# Design review: a nanobody on the helix–loop–helix face of an acyl-CoA-binding protein

The binder covers a surface where one helix ends, a short loop turns, and a second helix begins, with a neighbouring loop at the edge. Much of this surface is acidic. The chain also exposes its backbone at the turn, where a glycine leaves little side-chain cover, so a binder can use charge, backbone hydrogen bonds and close packing together.

The target is acyl-CoA-binding protein from Eimeriidae, a member of a family of small helical proteins that carry fatty acyl-CoA esters. The binder is a nanobody, a single antibody domain that makes contact through three variable loops and, here, part of its framework. Every structure and every outcome below is computed: a prediction model's interface score decides each verdict, and no assay has been run.

Target sequence: MLSEFEKAVEFVRKPVDGHSPSTAQKLRFYGLYKQATVGDNETPEPSFYQLEAKQKWKAWADFKGMDKEAAQQEYIKELDKSTPNWREHTQ

Starting nanobody sequence: QVQLQESGGGLVQPGGSLRLSCAASGSLLGSQKNGWYRQPPGKQREWVATITASGRVFYADSVKGRFAISRDNAKNTVYLQMNDLKPEDTAVYYCNAEDKGRRSWGQGTQVTVSS

Predicted complex (target, then binder):
């Protein structure tokens, strides 16, 4: 499972022609990644004027309590939905 | 150390319902994160649902709207209500409890949904 998750993360980091995740998809991948690797968001919420930081903070905080294994599986499932053949592009 | 025992599995037709129970002994579940995982035949274990110590719930997309996790602290039991069952829900279902990263698992209960 962890090796499948690491392959998924590597794929998401490398852009491919004809695939461009939306801002919402990028934030969801980020939040699941942080939950899967670090666990619960225990950091203070950024100030209101730090808009990008607040979006990322919230994307991670929304998964508070989700198991790391669950977050890994949801990351992979999100990639499966957005890019069904993604495994053909990884080594 | 908590000991977990699942029950309530069985054979059911597509569209049917089952309620799984996970009875705990040795520790109280209410201070712990609890979940359900399942292992379909020939496949890796997959996450199904989580209920946090504070009572927040999370579901895998494949079961959202059909399954409901709950906990009864007085009975020290976690439940999984499974509605609108489909053949792809066929699996051995395991409950778990997690406290500070330490996971405990039950022995599993078989759910079979015949097409």
């Amino acid at each position: 499972m962890l090796s499948e998750f690491e392959k998924a993360v590597e794929f998401v980091r490398k852009p491919v022609d004809g695939h461009s995740p939306s801002t919402a998809q990028k934030l969801r991948f980020y939040g699941l990644y942080k939950q899967a690797t670090v666990g619960d968001n225990e950091t203070p919420e950024p100030s209101f004027y730090q808009l990008e930081a607040k979006q990322k903070w919230k994307a991670w905080a929304d998964f508070k309590g989700m198991d790391k294994e669950a977050a890994q599986q949801e990351y992979i499932k999100e990639l499966d939905k957005s890019t069904p053949n993604w495994r053909e592009h990884t080594q | 150390q908590v000991q977990l025992q699942e029950s309530g599995g069985g054979l059911v037709q597509p569209g049917g319902s089952l309620r799984l129970s996970c009875a705990a002994s040795g520790s109280l579940l209410g201070s712990q994160k609890n979940g359900w995982y399942r292992q379909p035949p020939g496949k890796q274990r997959e996450w199904v649902a989580t209920i946090t110590a504070s009572g927040r719930v999370f579901y895998a997309d494949s079961v959202k709207g059909r399954f409901a996790i709950s906990r009864d602290n007085a009975k020290n039991t976690v439940y999984l209500q499974m509605n609108d069952l489909k053949p792809e829900d066929t699996a051995v279902y395991y409950c778990n409890a997690e406290d500070k990263g330490r996971r405990s698992w039950g022995q599993g209960t078989q759910v079979t949904v015949s097409s």

Residues are numbered sequentially along each chain as shown, not by an antibody scheme.

In the starting model, the nanobody's first variable loop places Lys33 on the target's turn, where its side chain hydrogen-bonds to the backbone of target Gly65. The second loop brings Thr52 against Gly65, Arg56 to the backbone of target Asp62, and Phe58 over target Phe63, Lys64, Gly65 and Met66. From the third loop, Arg103 forms a salt bridge with target Glu69, while Glu98 sits near target Asp67, a pairing of like charges. The framework contributes as well. Tyr37 hydrogen-bonds to target Asp67 and packs on Glu69, Arg45 pairs with Glu69, Trp47 packs on target Ala70 and Glu74, and Asp61 pairs with target Lys81. This nanobody is the first reference.

1. The first design carries two replacements, p.Lys33Thr in the first loop and p.Thr50Phe in the second. Predicted affinity falls sharply, and the reference stands. Lys33 had reached the backbone of target Gly65, while Thr50 had only a light contact with target Gly65 and Asp67. With both changed, the model no longer settles on a trustworthy placement, so no new contacts can be read. Threonine is shorter than lysine and uncharged, which may cost the hold on the turn, but the bulky phenylalanine arrived with it and the two effects cannot be separated.

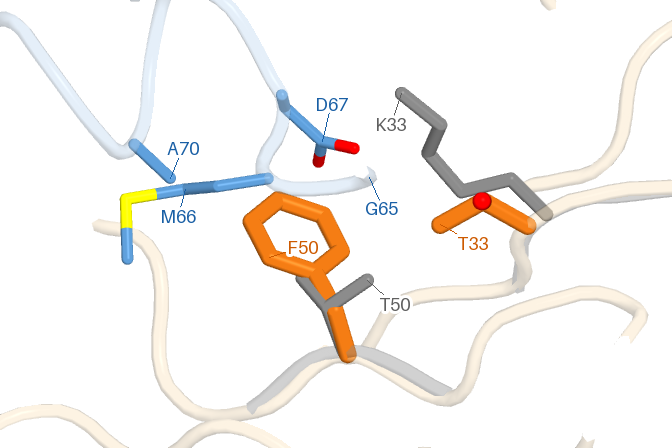
Close-up of p.Lys33Thr and p.Thr50Phe laid onto the earlier design's pose, with the old side chains gray, the new ones orange, and target residues Gly65, Met66, Asp67 and Ala70 blue. These views use one predicted model apiece and draw its polar contacts as dashes; the description keeps to bonds found in a majority of the models.

2. The next design combines p.Phe58Leu, at the end of the second loop, with p.Arg103Tyr in the third. The predicted effect is strongly negative, and the reference is unchanged. Phe58 had covered target Phe63, Lys64, Gly65 and Met66, and Arg103 had paired with target Glu69. Neither replacement has a reliable modelled position. Leucine offers a smaller nonpolar surface than phenylalanine and tyrosine lacks arginine's charge, so either change could plausibly hurt. This design alone does not say which does.

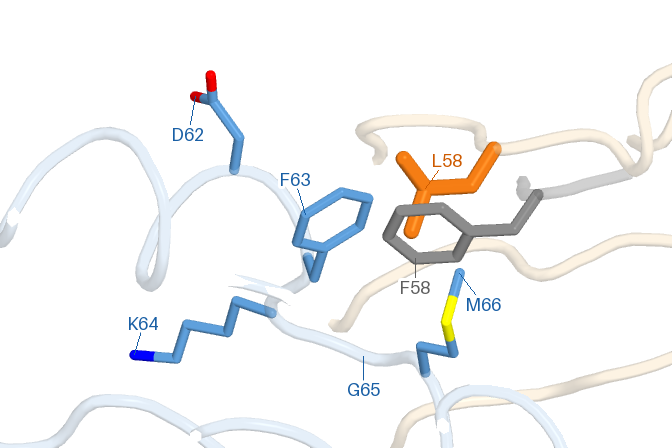
Close-up of p.Phe58Leu beside target residues Asp62, Phe63, Lys64, Gly65 and Met66.

3. Here p.Lys33Arg in the first loop is paired with p.Asn96Phe in the third. Predicted affinity rises, and both replacements pass into the new reference. Arg33 keeps the hydrogen bond to the backbone of target Gly65, adds a salt bridge with target Asp40, and packs on target Gly65, Met66 and Asp67. Phe96, like Asn96 before it, makes only slight contact with target Asp67. Tyr37 also gains a hydrogen bond to the backbone of target Ala70. The new charge pairing at position 33 is the likeliest contributor, though the gain belongs to the pair until the two are tested apart.

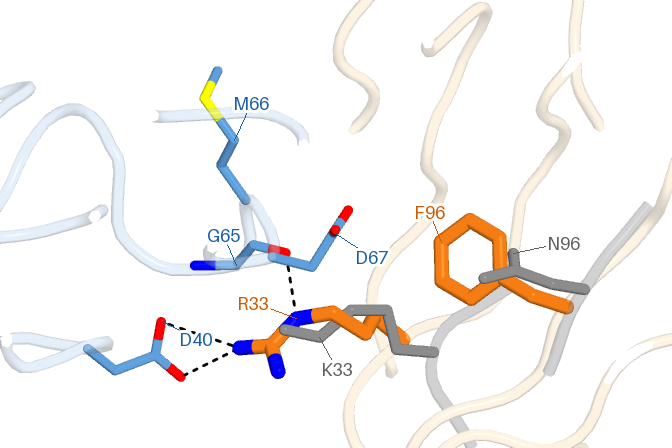
Close-up of p.Lys33Arg and p.Asn96Phe with target residues Asp40, Gly65, Met66 and Asp67.

4. This design has p.Phe96Asn, which restores the original residue, and p.Arg103Lys, both in the third loop. Predicted affinity drops steeply, so the reference keeps Phe96 and Arg103. Asn96 has no lasting contact with the target, where Phe96 had at least touched Asp67. Lys103 holds the same salt bridges that Arg103 makes in this reference, to target Asp67 and Glu69. The visible losses are small beside the size of the fall, and the contacts do not fully explain it.

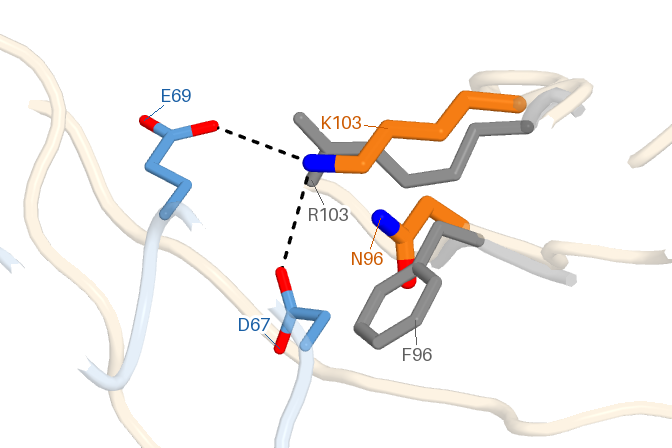
Close-up of p.Arg103Lys and p.Phe96Asn with target residues Asp67 and Glu69.

5. The single replacement is p.Arg56Tyr, in the second loop. The predicted effect is strongly negative, and Arg56 stays. Its side chain had hydrogen-bonded to the backbone of target Asp62, at the end of the first helix. With tyrosine there, the predicted complex is too uncertain to show what replaces that bond. Tyrosine is aromatic and has no positive charge, which probably suits this acidic spot less well than arginine.

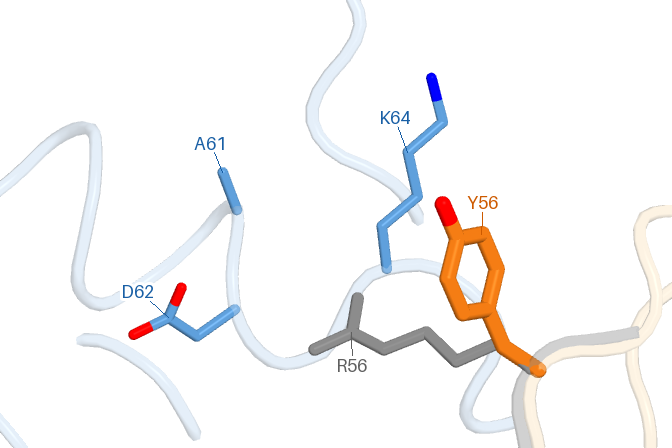
Close-up of p.Arg56Tyr laid onto the earlier design's pose, with target residues Ala61, Asp62 and Lys64.

6. Position 103 in the third loop is changed alone, by p.Arg103Tyr. Predicted affinity holds about level, and the reference keeps Arg103. The salt bridges to target Asp67 and Glu69 disappear. In their place, Tyr103 hydrogen-bonds to Asp67 and packs against it, and the nanobody's Glu98 no longer lies close to that same acidic residue. The new polar and packing contacts may roughly offset the lost charge pairing. Since this replacement is tolerated here, p.Phe58Leu becomes the likelier culprit in the second design, although that test used a different reference.

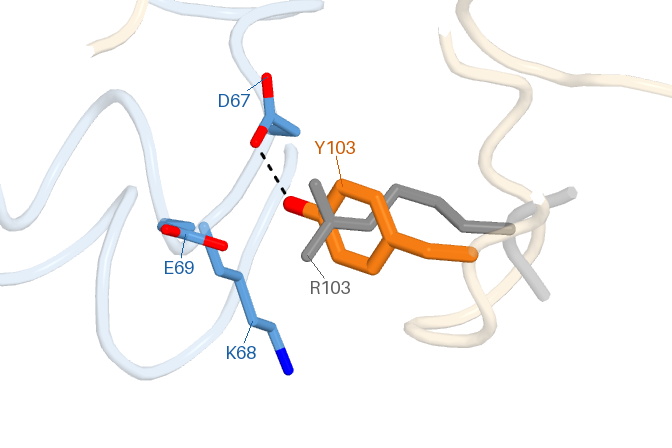
Close-up of p.Arg103Tyr with target residues Asp67, Lys68 and Glu69.

7. In this design, p.Arg33Asp reverses the charge in the first loop. Predicted affinity falls far below the reference, which retains Arg33. Arg33 had bridged to target Asp40, hydrogen-bonded to the backbone of target Gly65 and packed along the turn. The aspartate version gives no dependable docking, so its contacts are unknown. A negative side chain facing target Asp40 and Asp67 would be expected to meet repulsion.

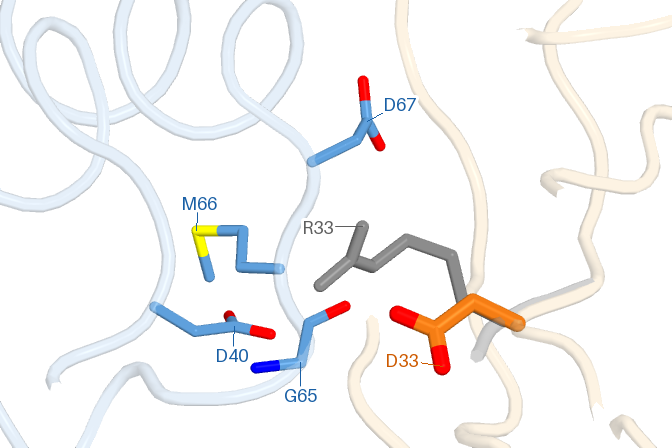
Close-up of p.Arg33Asp laid onto the earlier design's pose, with target residues Asp40, Gly65, Met66 and Asp67.

8. The same position now receives a neutral polar residue, p.Arg33Gln. The predicted effect is again strongly negative, and the reference does not move. Glutamine can still form hydrogen bonds, but it cannot make the salt bridge that Arg33 has with target Asp40. The model finds no convincing placement for this variant. Polarity without positive charge therefore seems insufficient here.

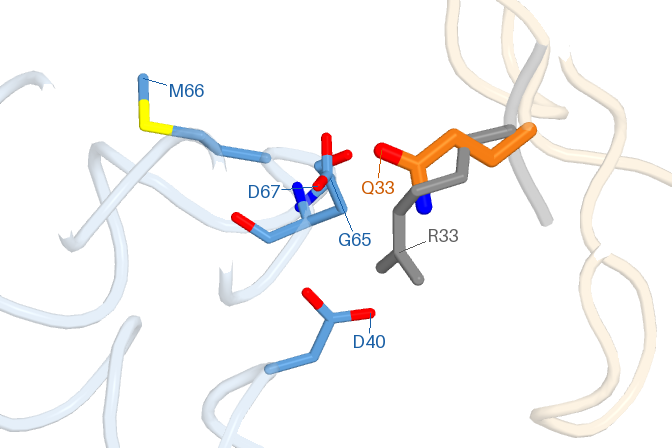
Close-up of p.Arg33Gln laid onto the earlier design's pose, with target residues Asp40, Gly65, Met66 and Asp67.

9. With p.Arg33Gly, the side chain is removed almost entirely. Predicted affinity collapses relative to the reference, and Arg33 is kept. Everything that side chain did, from the pairing with target Asp40 to the packing on target Gly65, Met66 and Asp67, has no possible substitute in glycine. The binding position is again unresolved, which fits a real dependence on this side chain in the model.

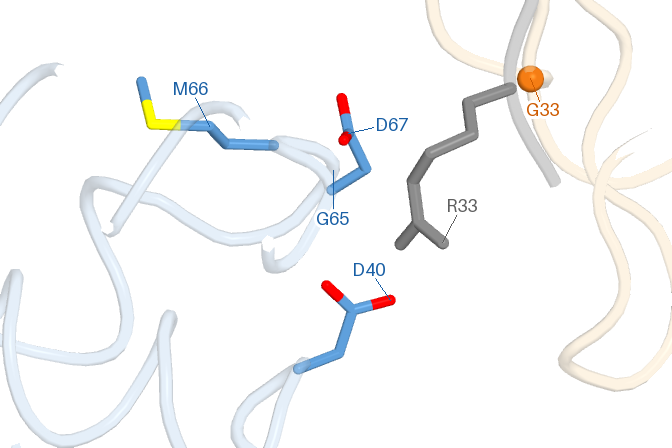
Close-up of p.Arg33Gly laid onto the earlier design's pose, with target residues Asp40, Gly65, Met66 and Asp67.

10. The third loop is revisited with p.Arg103Lys on its own. Predicted affinity rises, and Lys103 enters the reference beside Arg33 and Phe96. Lysine preserves the salt bridges with target Asp67 and Glu69 and now also packs on Asp67. That extra packing is a modest change and may not be the whole reason. The result also clarifies the fourth design: Lys103 is favorable when Phe96 is present, so the fall seen there most likely came from returning position 96 to asparagine.

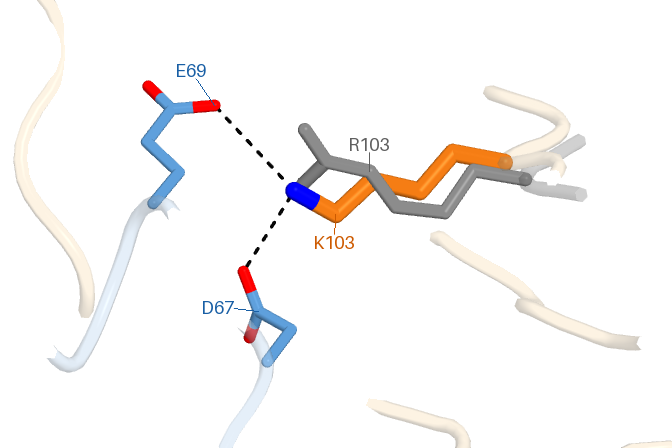
Close-up of p.Arg103Lys with target residues Asp67 and Glu69.

11. In the second loop, p.Thr52Ala trims a side chain that faces the turn. The predicted effect is positive, and Ala52 joins the reference. Both the old and the new residue pack on target Gly65. Nearby, the nanobody's Thr50 gains a hydrogen bond to target Asp67, while its Asp61 comes close to target Glu74, a pairing of like charges that should not help. The smaller alanine may simply fit better against the glycine surface.

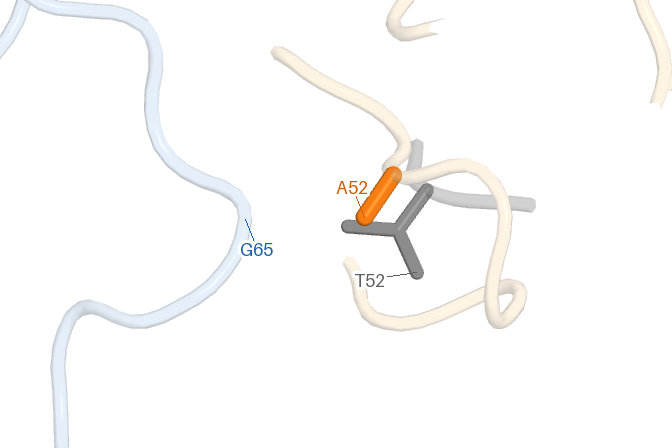
Close-up of p.Thr52Ala with target residue Gly65.

12. The replacement p.Arg33Asn returns to the first loop, now in the updated reference. Predicted affinity falls steeply, and Arg33 remains. Asn33 does reach target Asp40 through a hydrogen bond and still packs on target Gly65, but the salt bridge and the bond to the Gly65 backbone are gone. Other contacts go too: Thr50 to target Asp67, Ala52 to Gly65, and Arg56 to the backbone of target Ala61. Asparagine is shorter and uncharged, and a hydrogen bond to Asp40 is apparently a weak substitute for a charge pair.

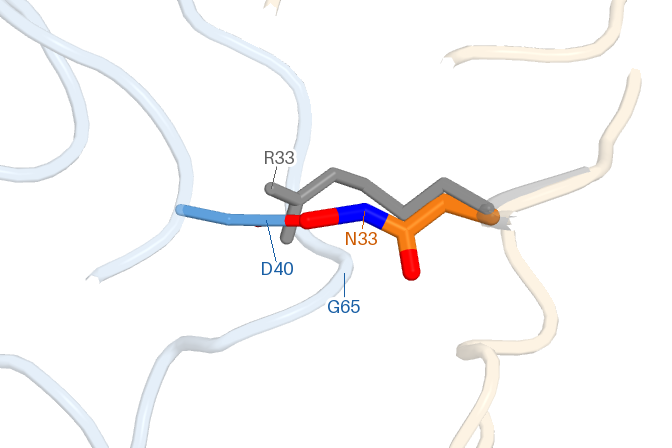
Close-up of p.Arg33Asn, with the old binder laid onto the new pose and target residues Asp40 and Gly65 shown.

13. Two replacements come together, p.Arg33Lys in the first loop and p.Phe96Ile in the third. Predicted affinity falls, though less severely than with the neutral or acidic residues at position 33, and the reference is kept. Lys33 retains the salt bridge with target Asp40 and the packing on target Gly65, and its backbone bond moves from Gly65 to Met66. Ile96 loses the packing that Phe96 had on target Asp67. Arg56 also gives up hydrogen bonds to the backbone of target Ala61 and Lys64. Keeping a positive charge at position 33 may have limited the damage, but the separate costs of the two changes stay unknown.

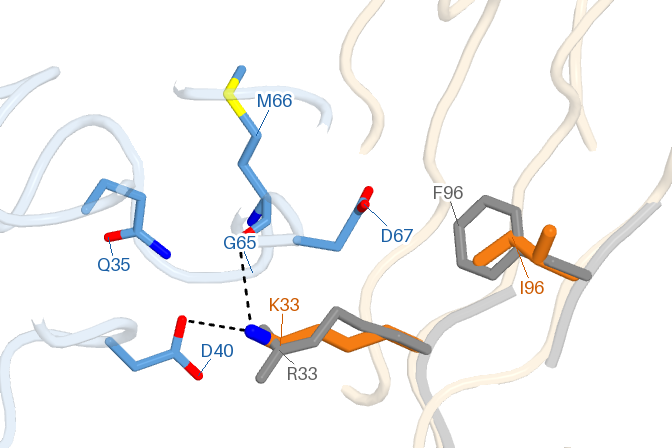
Close-up of p.Arg33Lys and p.Phe96Ile with target residues Gln35, Asp40, Gly65, Met66 and Asp67.

14. The second loop is altered by p.Arg56Asn. The predicted effect is negative, and Arg56 stays in the reference. There, the arginine side chain hydrogen-bonds to the backbone of target Ala61, Asp62 and Lys64 and packs on Asp62, tying the helix end to the turn. Asn56 keeps only a faint contact with Lys64. Asparagine is polar but shorter, so lost reach is a reasonable explanation.

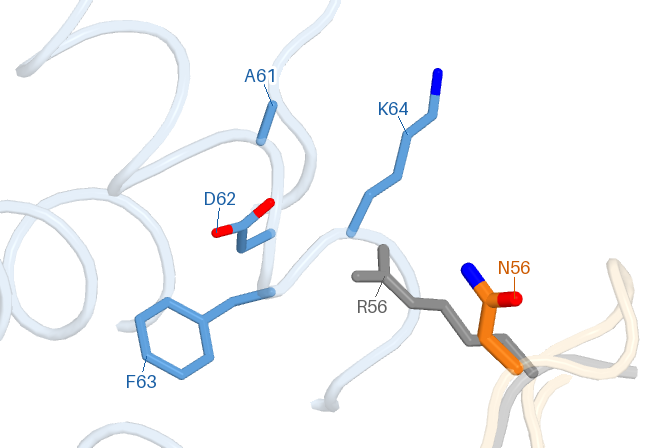
Close-up of p.Arg56Asn with target residues Ala61, Asp62, Phe63 and Lys64.

15. The glycine replacement p.Arg33Gly is repeated in the reference that now contains Lys103 and Ala52. Predicted affinity again falls a long way, and Arg33 is retained. The salt bridge to target Asp40 and the contacts with target Gly65 and Asp67 have nothing to replace them, and the modelled complex is once more unreliable. The improvements elsewhere evidently do not make up for an absent side chain at this position.

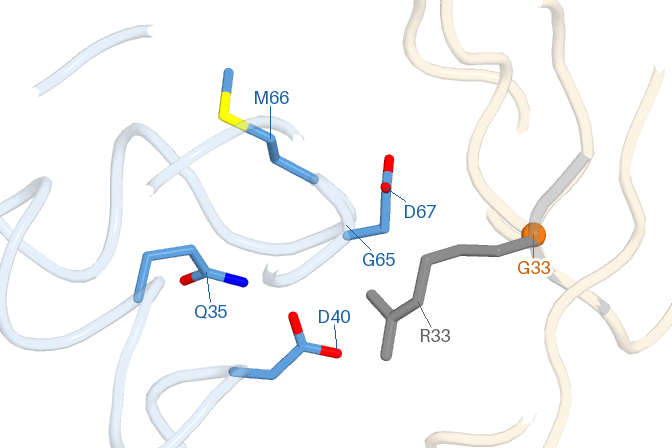
Close-up of p.Arg33Gly laid onto the earlier design's pose, with target residues Gln35, Asp40, Gly65, Met66 and Asp67.

16. At position 56 the charge is reversed by p.Arg56Glu. The predicted effect is strongly negative, and the reference is unchanged. Arg56's hydrogen bonds to the backbone of target Ala61, Asp62 and Lys64 vanish, leaving Glu56 with marginal contact to Asp62 and Lys64. Glutamate beside target Asp62 places like charges together, which probably adds to the loss of the arginine's bonds.

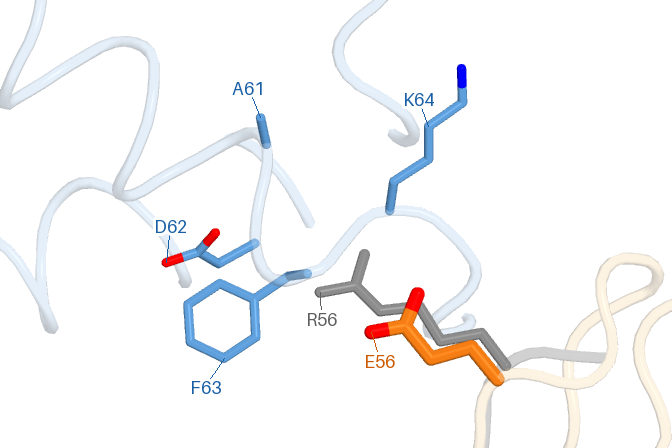
Close-up of p.Arg56Glu with target residues Ala61, Asp62, Phe63 and Lys64.

17. This design joins p.Arg56Trp in the second loop to p.Phe96Asp in the third. Predicted affinity falls drastically, and neither replacement is adopted. Arg56 had held the backbone of target Ala61, Asp62 and Lys64, and Phe96 had packed on target Asp67. No credible arrangement emerges for the pair. Tryptophan lacks arginine's charge, and aspartate would bring a second negative group towards Asp67. Both are plausible faults, and the design cannot apportion them.

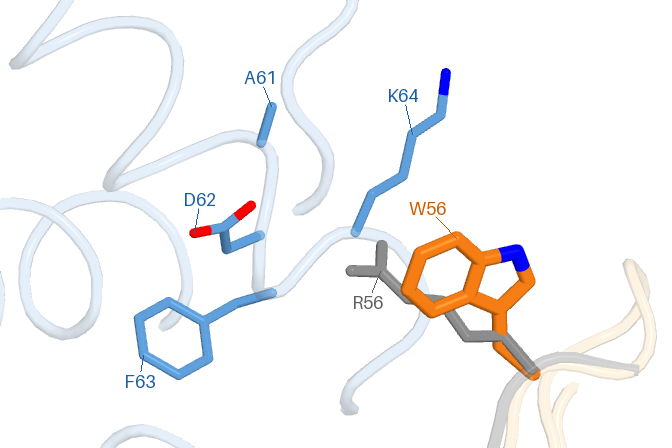
Close-up of p.Arg56Trp laid onto the earlier design's pose, with target residues Ala61, Asp62, Phe63 and Lys64.

18. Position 52 is enlarged by p.Ala52Leu. Predicted affinity falls sharply, and Ala52 is kept. Leu52 still packs on target Gly65, so the direct contact survives. The losses are around it: Thr50 no longer hydrogen-bonds to target Asp67, and Arg56 loses both its bond to the backbone of target Ala61 and its packing on Asp62. The larger side chain may crowd the turn and disturb its neighbours.

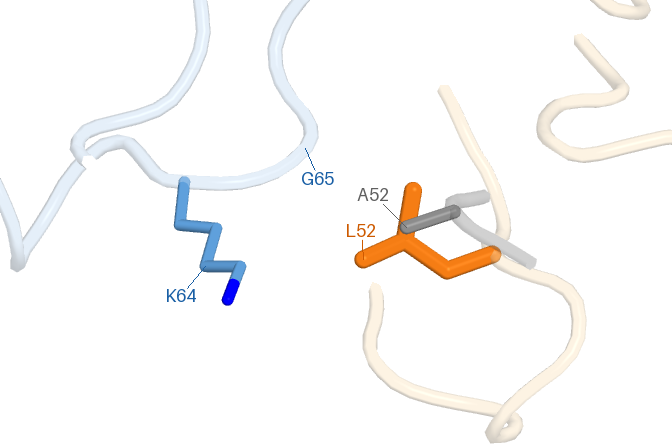
Close-up of p.Ala52Leu with target residues Lys64 and Gly65.

19. In the first loop, p.Arg33Tyr puts an aromatic ring where the arginine was. The predicted effect is strongly negative, and Arg33 stays. Tyrosine has size and a polar group but no positive charge to pair with target Asp40. Its contacts cannot be stated, because the predicted docking is not secure. Bulk alone does not appear to replace charge at this position.

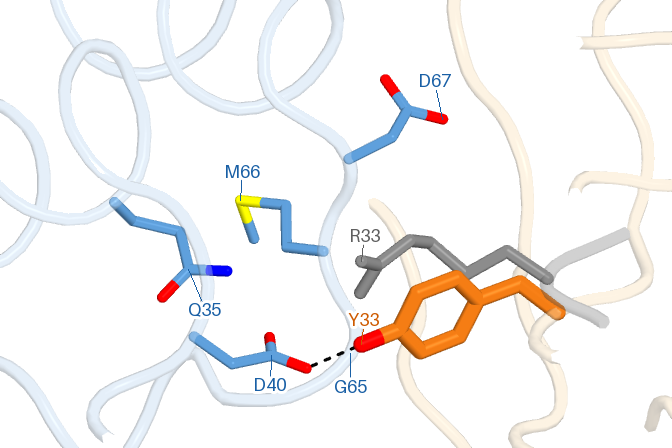
Close-up of p.Arg33Tyr with target residues Gln35, Asp40, Gly65, Met66 and Asp67.

The best design overall is the one reached with p.Thr52Ala. It differs from the starting nanobody by p.Lys33Arg, p.Thr52Ala, p.Asn96Phe and p.Arg103Lys, and its predicted affinity is far higher than the start's. The model is confident of its interface, but whether it binds in reality is unknown.

Best design sequence: QVQLQESGGGLVQPGGSLRLSCAASGSLLGSQRNGWYRQPPGKQREWVATIAASGRVFYADSVKGRFAISRDNAKNTVYLQMNDLKPEDTAVYYCFAEDKGRKSWGQGTQVTVSS

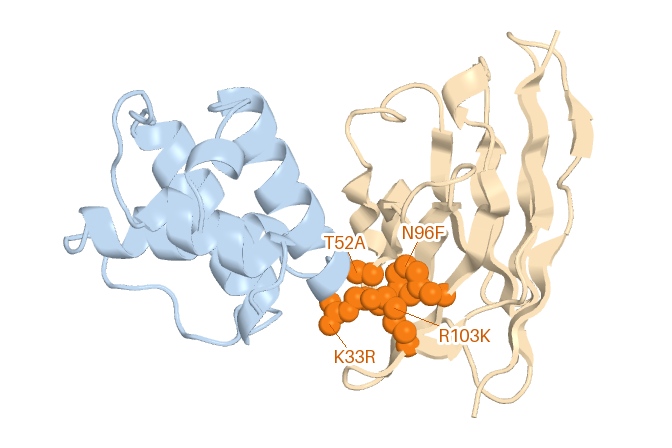
The whole final complex, with the target pale blue, the binder pale orange, and the side chains that differ from the start shown as orange spheres.

What this target wants, according to the predictions, is a positively charged grip on an acidic surface, with small or well-matched side chains around the turn. Position 33 matters most clearly. Arginine is favored there, reaching target Asp40 and the Gly65 backbone, while aspartate, glutamine, glycine, asparagine and tyrosine all fare far worse. Lysine is less certain, because it was only compared with arginine alongside changes at position 96.

Position 56 also favors arginine, which links the backbone of target Ala61, Asp62 and Lys64. Asparagine weakens the prediction, and tyrosine and glutamate weaken it greatly; tryptophan failed too, but in a pair. At position 52, against target Gly65, the predictions favor a small residue: alanine over threonine, and leucine is best avoided.

In the third loop, position 103 is more forgiving. Lysine is preferred near target Asp67 and Glu69, with arginine and tyrosine roughly equal behind it. Phenylalanine is the favored choice at position 96. The evidence against asparagine is fairly good, whereas isoleucine and aspartate were tried only with other changes.

Phe58 is probably worth keeping for its cover over target Phe63 to Met66, although its one replacement was also part of a pair. The framework contacts from Tyr37, Arg45, Trp47 and Asp61 were never varied, so their importance is suggested by the model's contacts alone. Across the surface, the predictions advise against placing new negative charge near target Asp40, Asp62 or Asp67, and against giving up arginine's reach and charge for a residue that offers only one of them.